Student: What is the target, and where does the antibody sit on it?

Tutor: It is plant S15a, a protein of the 40S ribosomal subunit. The site combines helical surfaces with neighboring strands, loops and the N-terminus.

Student: Here is the target sequence: MGRRILNEALSAIVNAERRGKSTVHLNPVSSVISSFLHIMKHRGYIKGFQVYDPHRVGRITVELHGRINNCKAITYRQDIKAKDIEAYKSRTLPTRQWGYVVITTPDGVLDHEEAIKRNVGGQVLGYFH

And here is the starting antibody Fv: VH: QVQLVQSGAEVKKPGASVKVSCKASGYDITEYQMNWMRQAPGQGLEWMGWISLFLRKSKYADKFQGRVTFTLDTSISTAYMELSRLRSDDTAVYYCARFDNWYIPAFDYWGQGTLVTVSS VL: DVVMTQSPLSLPVTLGQPASISCRSSQSLPRVYGYYRLHWYLQKPGQSPQLLIYKASERFSGVPDRFSGSGSGTDFTLKISRVEAEDVGVYYCMQSDGSLRTFGQGTKLEIK

Backbone model:
């Protein structure tokens, strides 16, 4: 059950971003949080993050730079087929050109662009924009 | 902490089926893939497939499609692999391994292995 | 299907000397979110395999720093800076991009 922990981590990030902070500290560490943050970093929404003791309870330090409007976890099961990802994105994100939906798929944790390229669906984890 | 404990060695005749169990402890098996591999005597590792309750999916390697079935019993945190229509070349050590589909996309913990011998 | 080819298949090494194992994929592995899904395992004699390196270059918890991984695309390398007696066994590379998993054929490391 990593959804509640993910939702709490993303809320802390949004709160820190709104306060203009340059960093935020998250506990506990989880693979779900780390995978979501990797995509956010790759897409340029955070500067980076550091994980202290990634295989035990530890902490994550996230480096912010004011580019996040919102990020949220989906706390209930939301399955999505590959063919339906574009429609889901359009309903969920503020514009066609901003933000990403994050999906756990048989091919791993992917954003919607990578999931569409691979023609895979899965379960929605959340989004950021 | 994380531990995968497999059922004991089995001897089967050609044409029979075998069901190997893999009991997980130290983590929630509903949050990770369980993968199955085998290793024939003196040979390398061969991937057989995986099951994921989180994804509500299973994947079988083409070589085993139609002969292998993966199941889970979450009430006892146990994964099962059943291989049917056994042949002598199915003699191998069978392994379960946890796959972290989230952050470490590799087999981080392995069971101890189960020797299955198929002989007439 | 992706085929993973290891070389050498047998690697006798003097204690304290470096060792290097190559793993080549039949197709270029994608770099997704800044990393490759290429991993290394050690199977010591009589034991189950154990994870050494994941994402081509990240050491798994408890793995000594004499082990390092590198590579990109089709060519990946595991290096041991100074071989110790406990490093004896068979080393496997494995790719996990997508829903399939593919092992190399293994490299048997022995002390001369």
């Amino acid at each position: 059950m990593g959804r509640r922990i993910l939702n709490e981590a993303l809320s802390a990030i949004v709160n820190a971003e709104r306060r203009g902070k340059s960093t935020v500290h998250l506990n506990p560490v989880s693979s779900v949080i780390s995978s979501f943050l990797h995509i956010m970093k790759h897409r340029g929404y955070i500067k980076g993050f550091q994980v202290y003791d990634p295989h035990r309870v530890g902490r994550i330090t996230v480096e912010l730079h004011g580019r996040i409007n919102n990020c949220k976890a989906i706390t209930y099961r939301q399955d999505i087929k590959a063919k339906d990802i574009e429609a889901y994105k359009s309903r969920t994100l503020p514009t066609r050109q901003w933000g990403y939906v994050v999906i756990t798929t048989p091919d791993g944790v992917l954003d919607h662009e990578e999931a569409i390229k691979r023609n895979v669906g899965g379960q929605v984890l959340g989004y950021f924009h | 902490q994380v531990q995968l404990v497999q059922s004991g060695a089995e001897v089967k005749k050609p044409g029979a089926s075998v069901k190997v169990s893999c009991k997980a402890s130290g983590y929630d098996i509903t949050e990770y893939q369980m993968n199955w591999m085998r290793q024939a005597p003196g040979q390398g590792l061969e991937w057989m497939g995986w099951i994921s309750l989180f994804l509500r999916k299973s994947k079988y390697a083409d070589k085993f499609q139609g002969r292998v079935t993966f199941t889970l019993d979450t009430s006892i945190s146990t994964a099962y692999m059943e291989l049917s229509r056994l042949r002598s070349d199915d003699t191998a050590v069978y392994y379960c391994a946890r796959f972290d589909n989230w952050y470490i996309p590799a087999f981080d913990y392995w069971g101890q292995g189960t020797l299955v011998t198929v002989s007439s | 299907d992706v085929v993973m080819t290891q070389s050498p298949l047998s690697l006798p090494v003097t204690l304290g000397q470096p060792a290097s194992i190559s793993c080549r994929s039949s197709q270029s592995l994608p770099r997704v979110y800044g990393y490759y899904r290429l991993h290394w395992y050690l199977q010591k004699p009589g034991q189950s395999p154990q994870l050494l390196i994941y994402k081509a270059s990240e050491r798994f918890s408890g793995v000594p720093d004499r082990f390092s991984g590198s590579g990109s695309g089709t060519d990946f390398t595991l290096k041991i800076s100074r071989v110790e007696a406990e490093d004896v066994g068979v080393y496997y590379c494995m790719q996990s991009d997508g829903s399939l998993r593919t092992f190399g054929q293994g490299t048997k490391l022995e002390i001369k």

How should I read the comparisons?

Tutor: All structures and outcomes are predictions from a model, so real binding may differ. Each variant is built on the best design so far, the reference, and compared with it. Numbering is sequential along each chain. Binder residues carry VH or VL; the others are the target's.

Student: What happens with VH D28→L and VH Y103→Q?

Tutor: The aspartate grazes M1, and the tyrosine rests against S31, S34 and H38. The calculation strongly disfavors the pair. No reliable pose emerges, and neither mutation can be singled out.

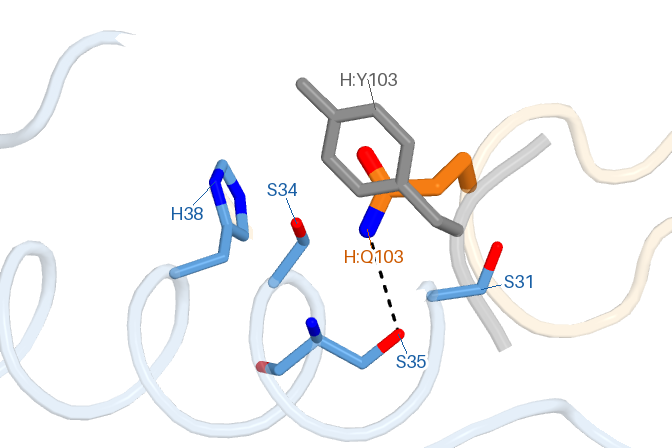
VH Y103→Q beside S31, S34 and H38, with the old side chain gray, the new one orange and target residues blue. These views use one predicted model apiece and draw its polar contacts as dashes; the text counts only contacts that most of the models share.

Student: And VH D100→Y with VL Y33→L?

Tutor: The aspartate hydrogen-bonds to S31. The tyrosine lies against I39, H42, L110 and D111, bonding to both backbone and side chain of D111. By the model, this variant is far less likely to bind and cannot be placed confidently. Losing those hydrogen bonds may be why.

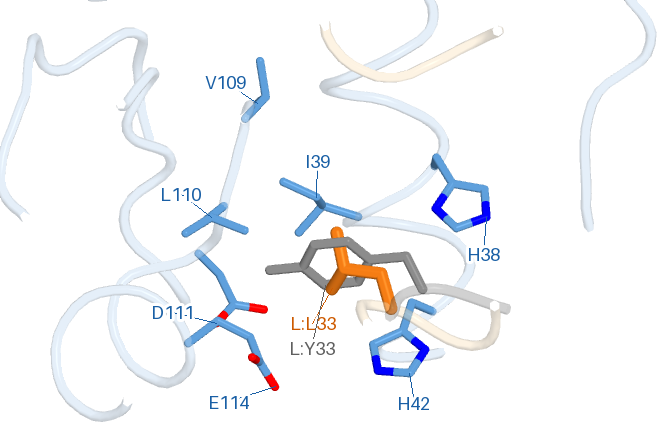
VL Y33→L near I39, H42, L110 and D111.

Student: What about VL Y33→K with VL G98→L?

Tutor: That replaces the same tyrosine and a glycine brushing P106, D107 and R118. It is predicted to be very damaging, leaving the pose uncertain. Lysine may be a poor substitute for the ring, or leucine may crowd the loop.

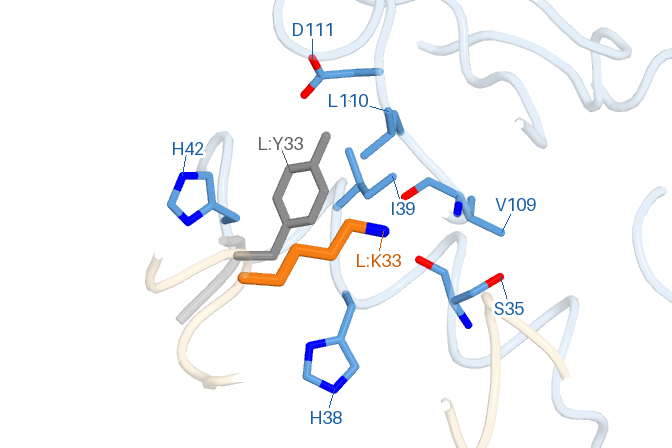
VL Y33→K overlaid on the reference pose, with I39, H42 and D111.

Student: And VL G34→L alone?

Tutor: This glycine only skims H42. The mutation is heavily disfavored, with no dependable pose. Perhaps the loop needs glycine's small size or backbone freedom to position VL Y33.

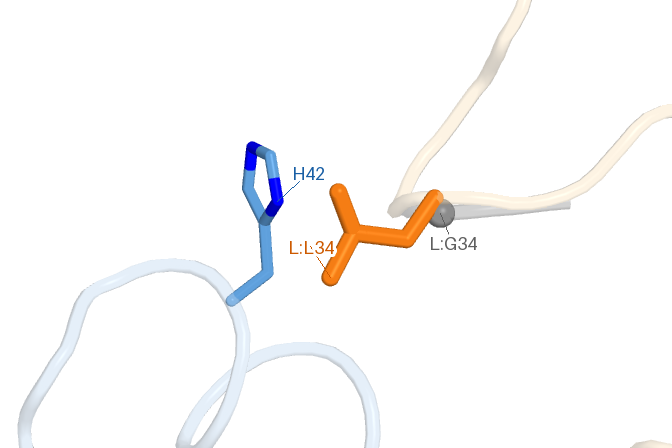
VL G34→L beside H42.

Student: How do VH F54→Y and VH N101→H fare?

Tutor: The phenylalanine touches T104 and Q123, its backbone bonding to R77 and Q123. The asparagine bonds to T104 and the T105 backbone. The pair is predicted to be tolerated without gain, so the reference stays. The bonds persist, and histidine adds packing against P106 and G108, possibly offsetting packing that the tyrosine loses.

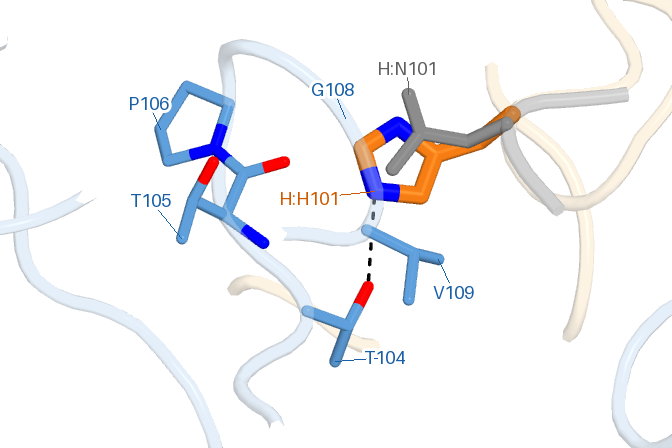
VH N101→H with T104, T105, P106 and G108.

Student: What of VL Y33→K with VL D97→E?

Tutor: The tyrosine holds D111, while the aspartate forms a salt bridge with R118. Predicted binding becomes much less likely, and no trustworthy pose results. Glutamate keeps the charge, so I suspect the lysine, though it is not isolated.

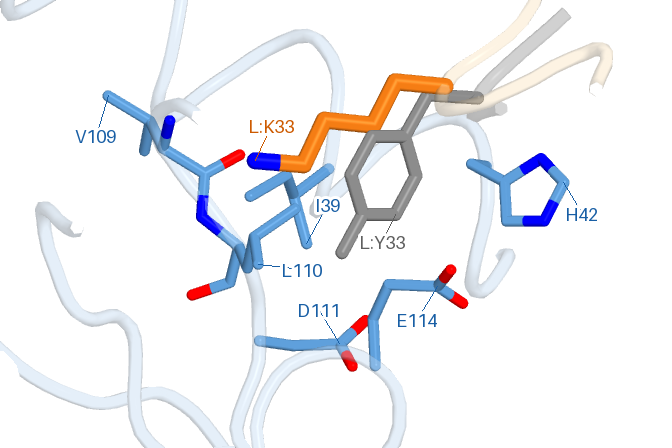
VL Y33→K superimposed on the reference pose, near I39, L110 and D111.

Student: And VH L55→F with VH N101→H?

Tutor: The leucine leans on T104 and T105, the asparagine's bonding partners. The calculation favors this variant, which becomes the reference. Phenylalanine extends the packing to P106 and G122, while histidine makes only glancing contacts. The broader ring plausibly covers this surface better, but the credit belongs to the pair.

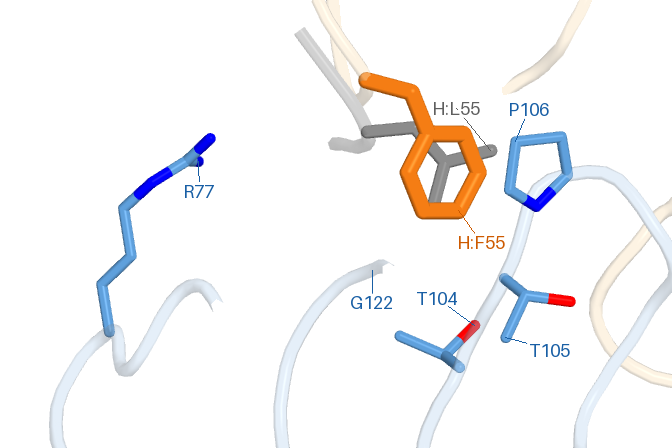
VH L55→F with T104, T105, P106 and G122.

Student: What do VH Q33→F and VH W102→I do?

Tutor: The glutamine hardly reaches P106. The tryptophan contacts V32, T104 and L125, with a backbone bond to S35. The mutations are predicted to be advantageous, and both are kept. Phenylalanine settles against P106, and isoleucine meets M1, S31, V32 and V109, retaining the bond. Aromatic rings pair well with proline, and a compact branched side chain may suit the valines.

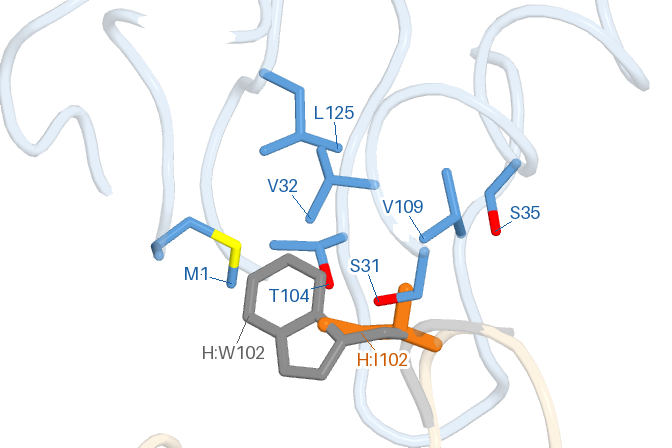
VH W102→I among M1, S31, V32, V109 and L125.

Student: How about VH P105→V?

Tutor: The proline has no lasting target contact. By the model, this variant is more likely to bind, making it the reference. Valine also stays off the target, although VH Y103 gains packing and a hydrogen bond with H38. Direct contacts do not explain the gain; altered loop shape might.

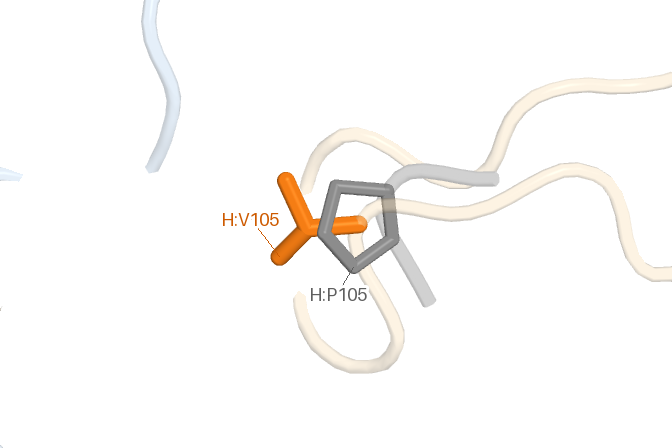
VH P105→V, with no target residue close enough to draw.

Student: And VH F54→E with VH H101→L?

Tutor: The phenylalanine now touches M1, T104 and Q123; the histidine bonds to T104 and touches G108. This pair is disfavored by the calculation. Glutamate bonds to Q123 and, through its backbone, R77, while leucine meets P106 and G108. That apparently fails to repay the lost ring packing and T104 bond.

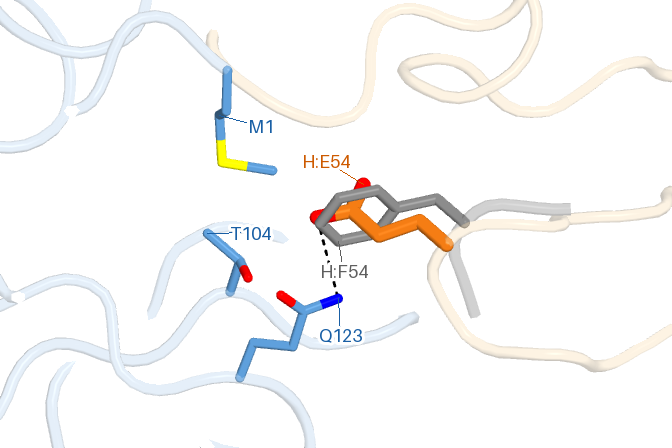
VH F54→E near M1, T104 and Q123.

Student: What about VL D97→S and VL G98→Y?

Tutor: The aspartate pairs with R118, and the glycine lightly brushes D107 and R118. The prediction is that these mutations are damaging. Serine scarcely reaches R118 and tyrosine finds no stable partner, so the missing salt bridge is a likely cause.

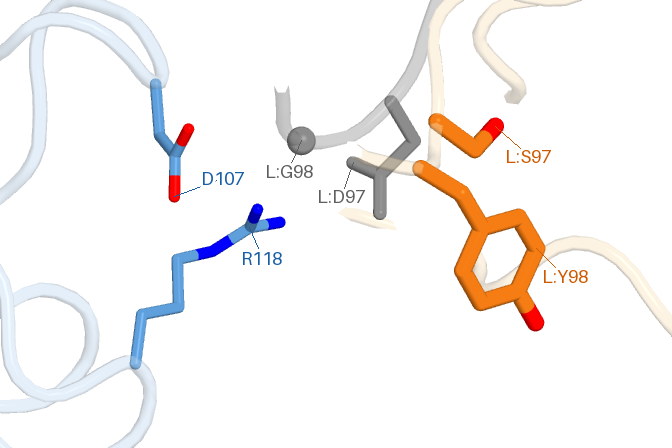
VL D97→S and VL G98→Y beside D107 and R118.

Student: And VH I102→L with VL R37→T?

Tutor: The isoleucine contacts M1, S31, V32 and V109. The arginine bonds to the D107 backbone, near the similarly charged R118. The calculation disfavors this variant by a wide margin. Leucine loses both valines and threonine makes no lasting contact. Either loss could outweigh any relief of charge repulsion.

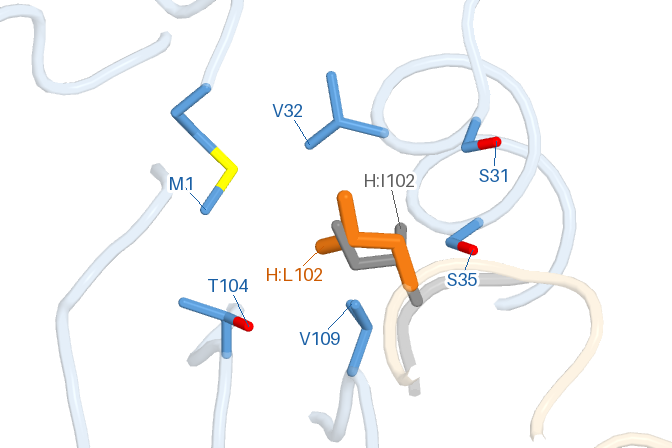
VH I102→L with M1, S31, V32 and V109.

Student: What follows from VH F55→N and VL K55→Q?

Tutor: The phenylalanine covers T104, T105 and P106; the lysine has no regular target partner. Binding is less likely, by the model. Neither new residue holds a contact, and VH F54 and VH I102 lose M1. Removing the ring is the probable cost.

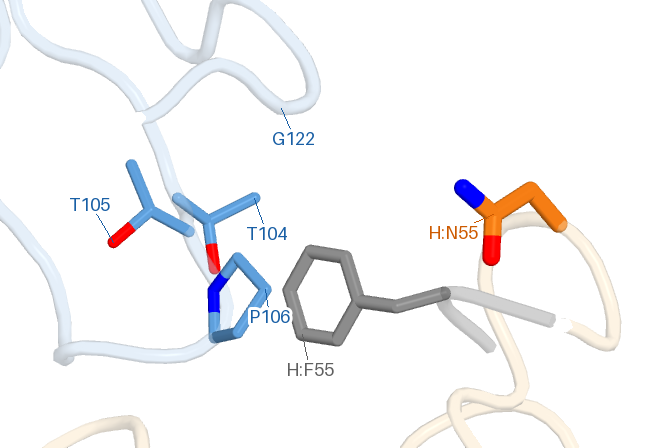
VH F55→N near T104, T105 and P106.

Student: How do VH Y103→T and VL Y33→H compare with the reference?

Tutor: The VH tyrosine spans S31, S34, S35 and H38, bonding to H38. The VL tyrosine still occupies its patch around D111. Together the mutations are predicted to be damaging. Threonine keeps only S31. Histidine retains the packing and adds bonds to H38 and H42, but loses the bond to the D111 side chain, which may matter more.

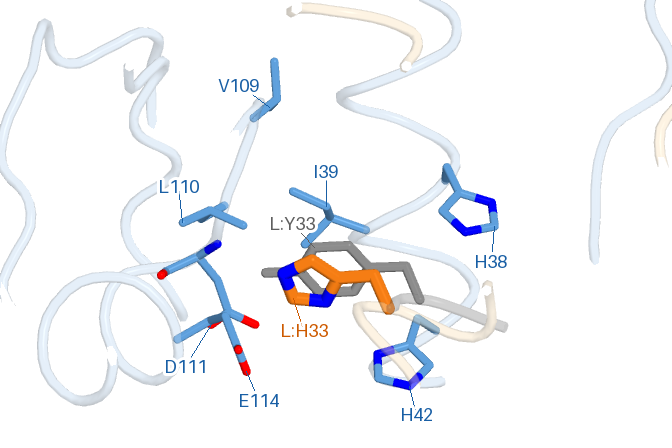
VL Y33→H among H38, I39, H42, L110 and D111.

Student: And VH F33→Y?

Tutor: The phenylalanine sits against P106. Adding the hydroxyl is disfavored by the calculation. Tyrosine keeps that contact and bonds to the P106 backbone, but VH I102 loses V109 and VH Y103 loses H38. Accommodating the new bond may shift the neighboring loop.

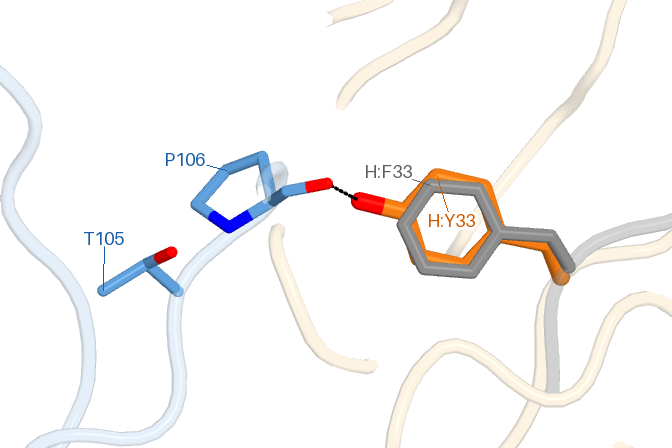
VH F33→Y beside T105 and P106.

Student: What does VH R56→K do?

Tutor: The arginine lies near R77, another positive charge. The swap is predicted to be neutral and is not kept. Lysine presumably preserves the same repulsion.

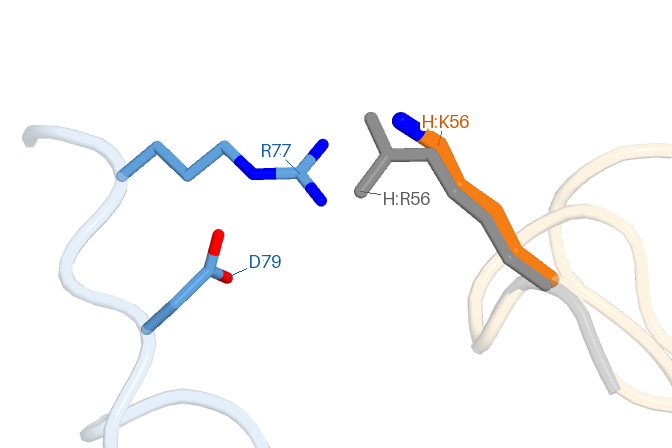
VH R56→K with R77 and D79.

Student: And VH Y103→T by itself?

Tutor: The tyrosine lies along S31, S34, S35 and H38. Its replacement is predicted to be tolerated, leaving the reference unchanged. Threonine touches only S31, while VL Y33 picks up H38, perhaps compensating. This points to VL Y33→H as the liability in the earlier pair.

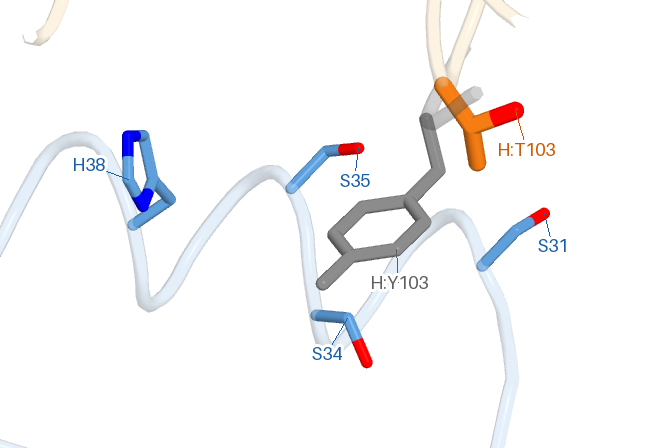
VH Y103→T near S31, S34, S35 and H38.

Student: Which design comes out best overall?

Tutor: It carries VH Q33→F, VH L55→F, VH N101→H, VH W102→I and VH P105→V. By the model, it is far more likely to bind than the start, with a confidently predicted interface. Its sequence is: VH: QVQLVQSGAEVKKPGASVKVSCKASGYDITEYFMNWMRQAPGQGLEWMGWISLFFRKSKYADKFQGRVTFTLDTSISTAYMELSRLRSDDTAVYYCARFDHIYIVAFDYWGQGTLVTVSS VL: DVVMTQSPLSLPVTLGQPASISCRSSQSLPRVYGYYRLHWYLQKPGQSPQLLIYKASERFSGVPDRFSGSGSGTDFTLKISRVEAEDVGVYYCMQSDGSLRTFGQGTKLEIK

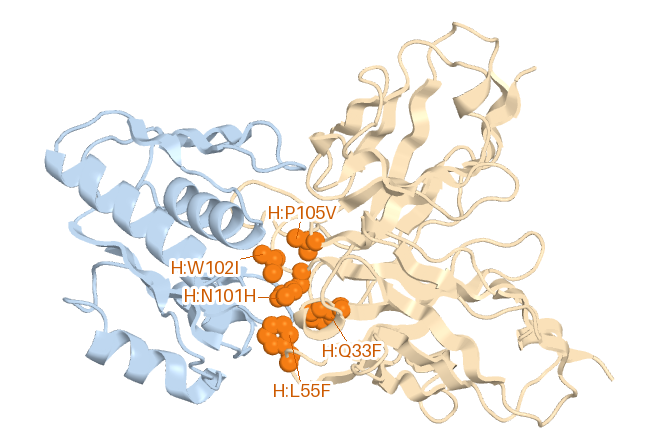
The whole final complex, with the target pale blue, the binder pale orange and side chains that differ from the start as orange spheres.

Student: So what does this target want from a binder?

Tutor: The predictions favor phenylalanines at VH 33, 54 and 55 around T104 to P106, histidine at VH 101 bonding to T104, and isoleucine at VH 102 against V32 and V109. Valine at VH 105 seems to help indirectly. They also favor VL Y33 bonded to D111, glycine at VL 34, VL R37 at the D107 backbone and VL D97 opposite R118. Much of this rests on paired mutations, so individual roles are inferred.

There is predicted latitude for threonine at VH 103 and lysine at VH 56. The calculation argues against replacing VL Y33, putting leucine's bulk at VL 34, adding a hydroxyl to VH F33, or trading the rings at VH 54 and 55 for small polar or charged side chains.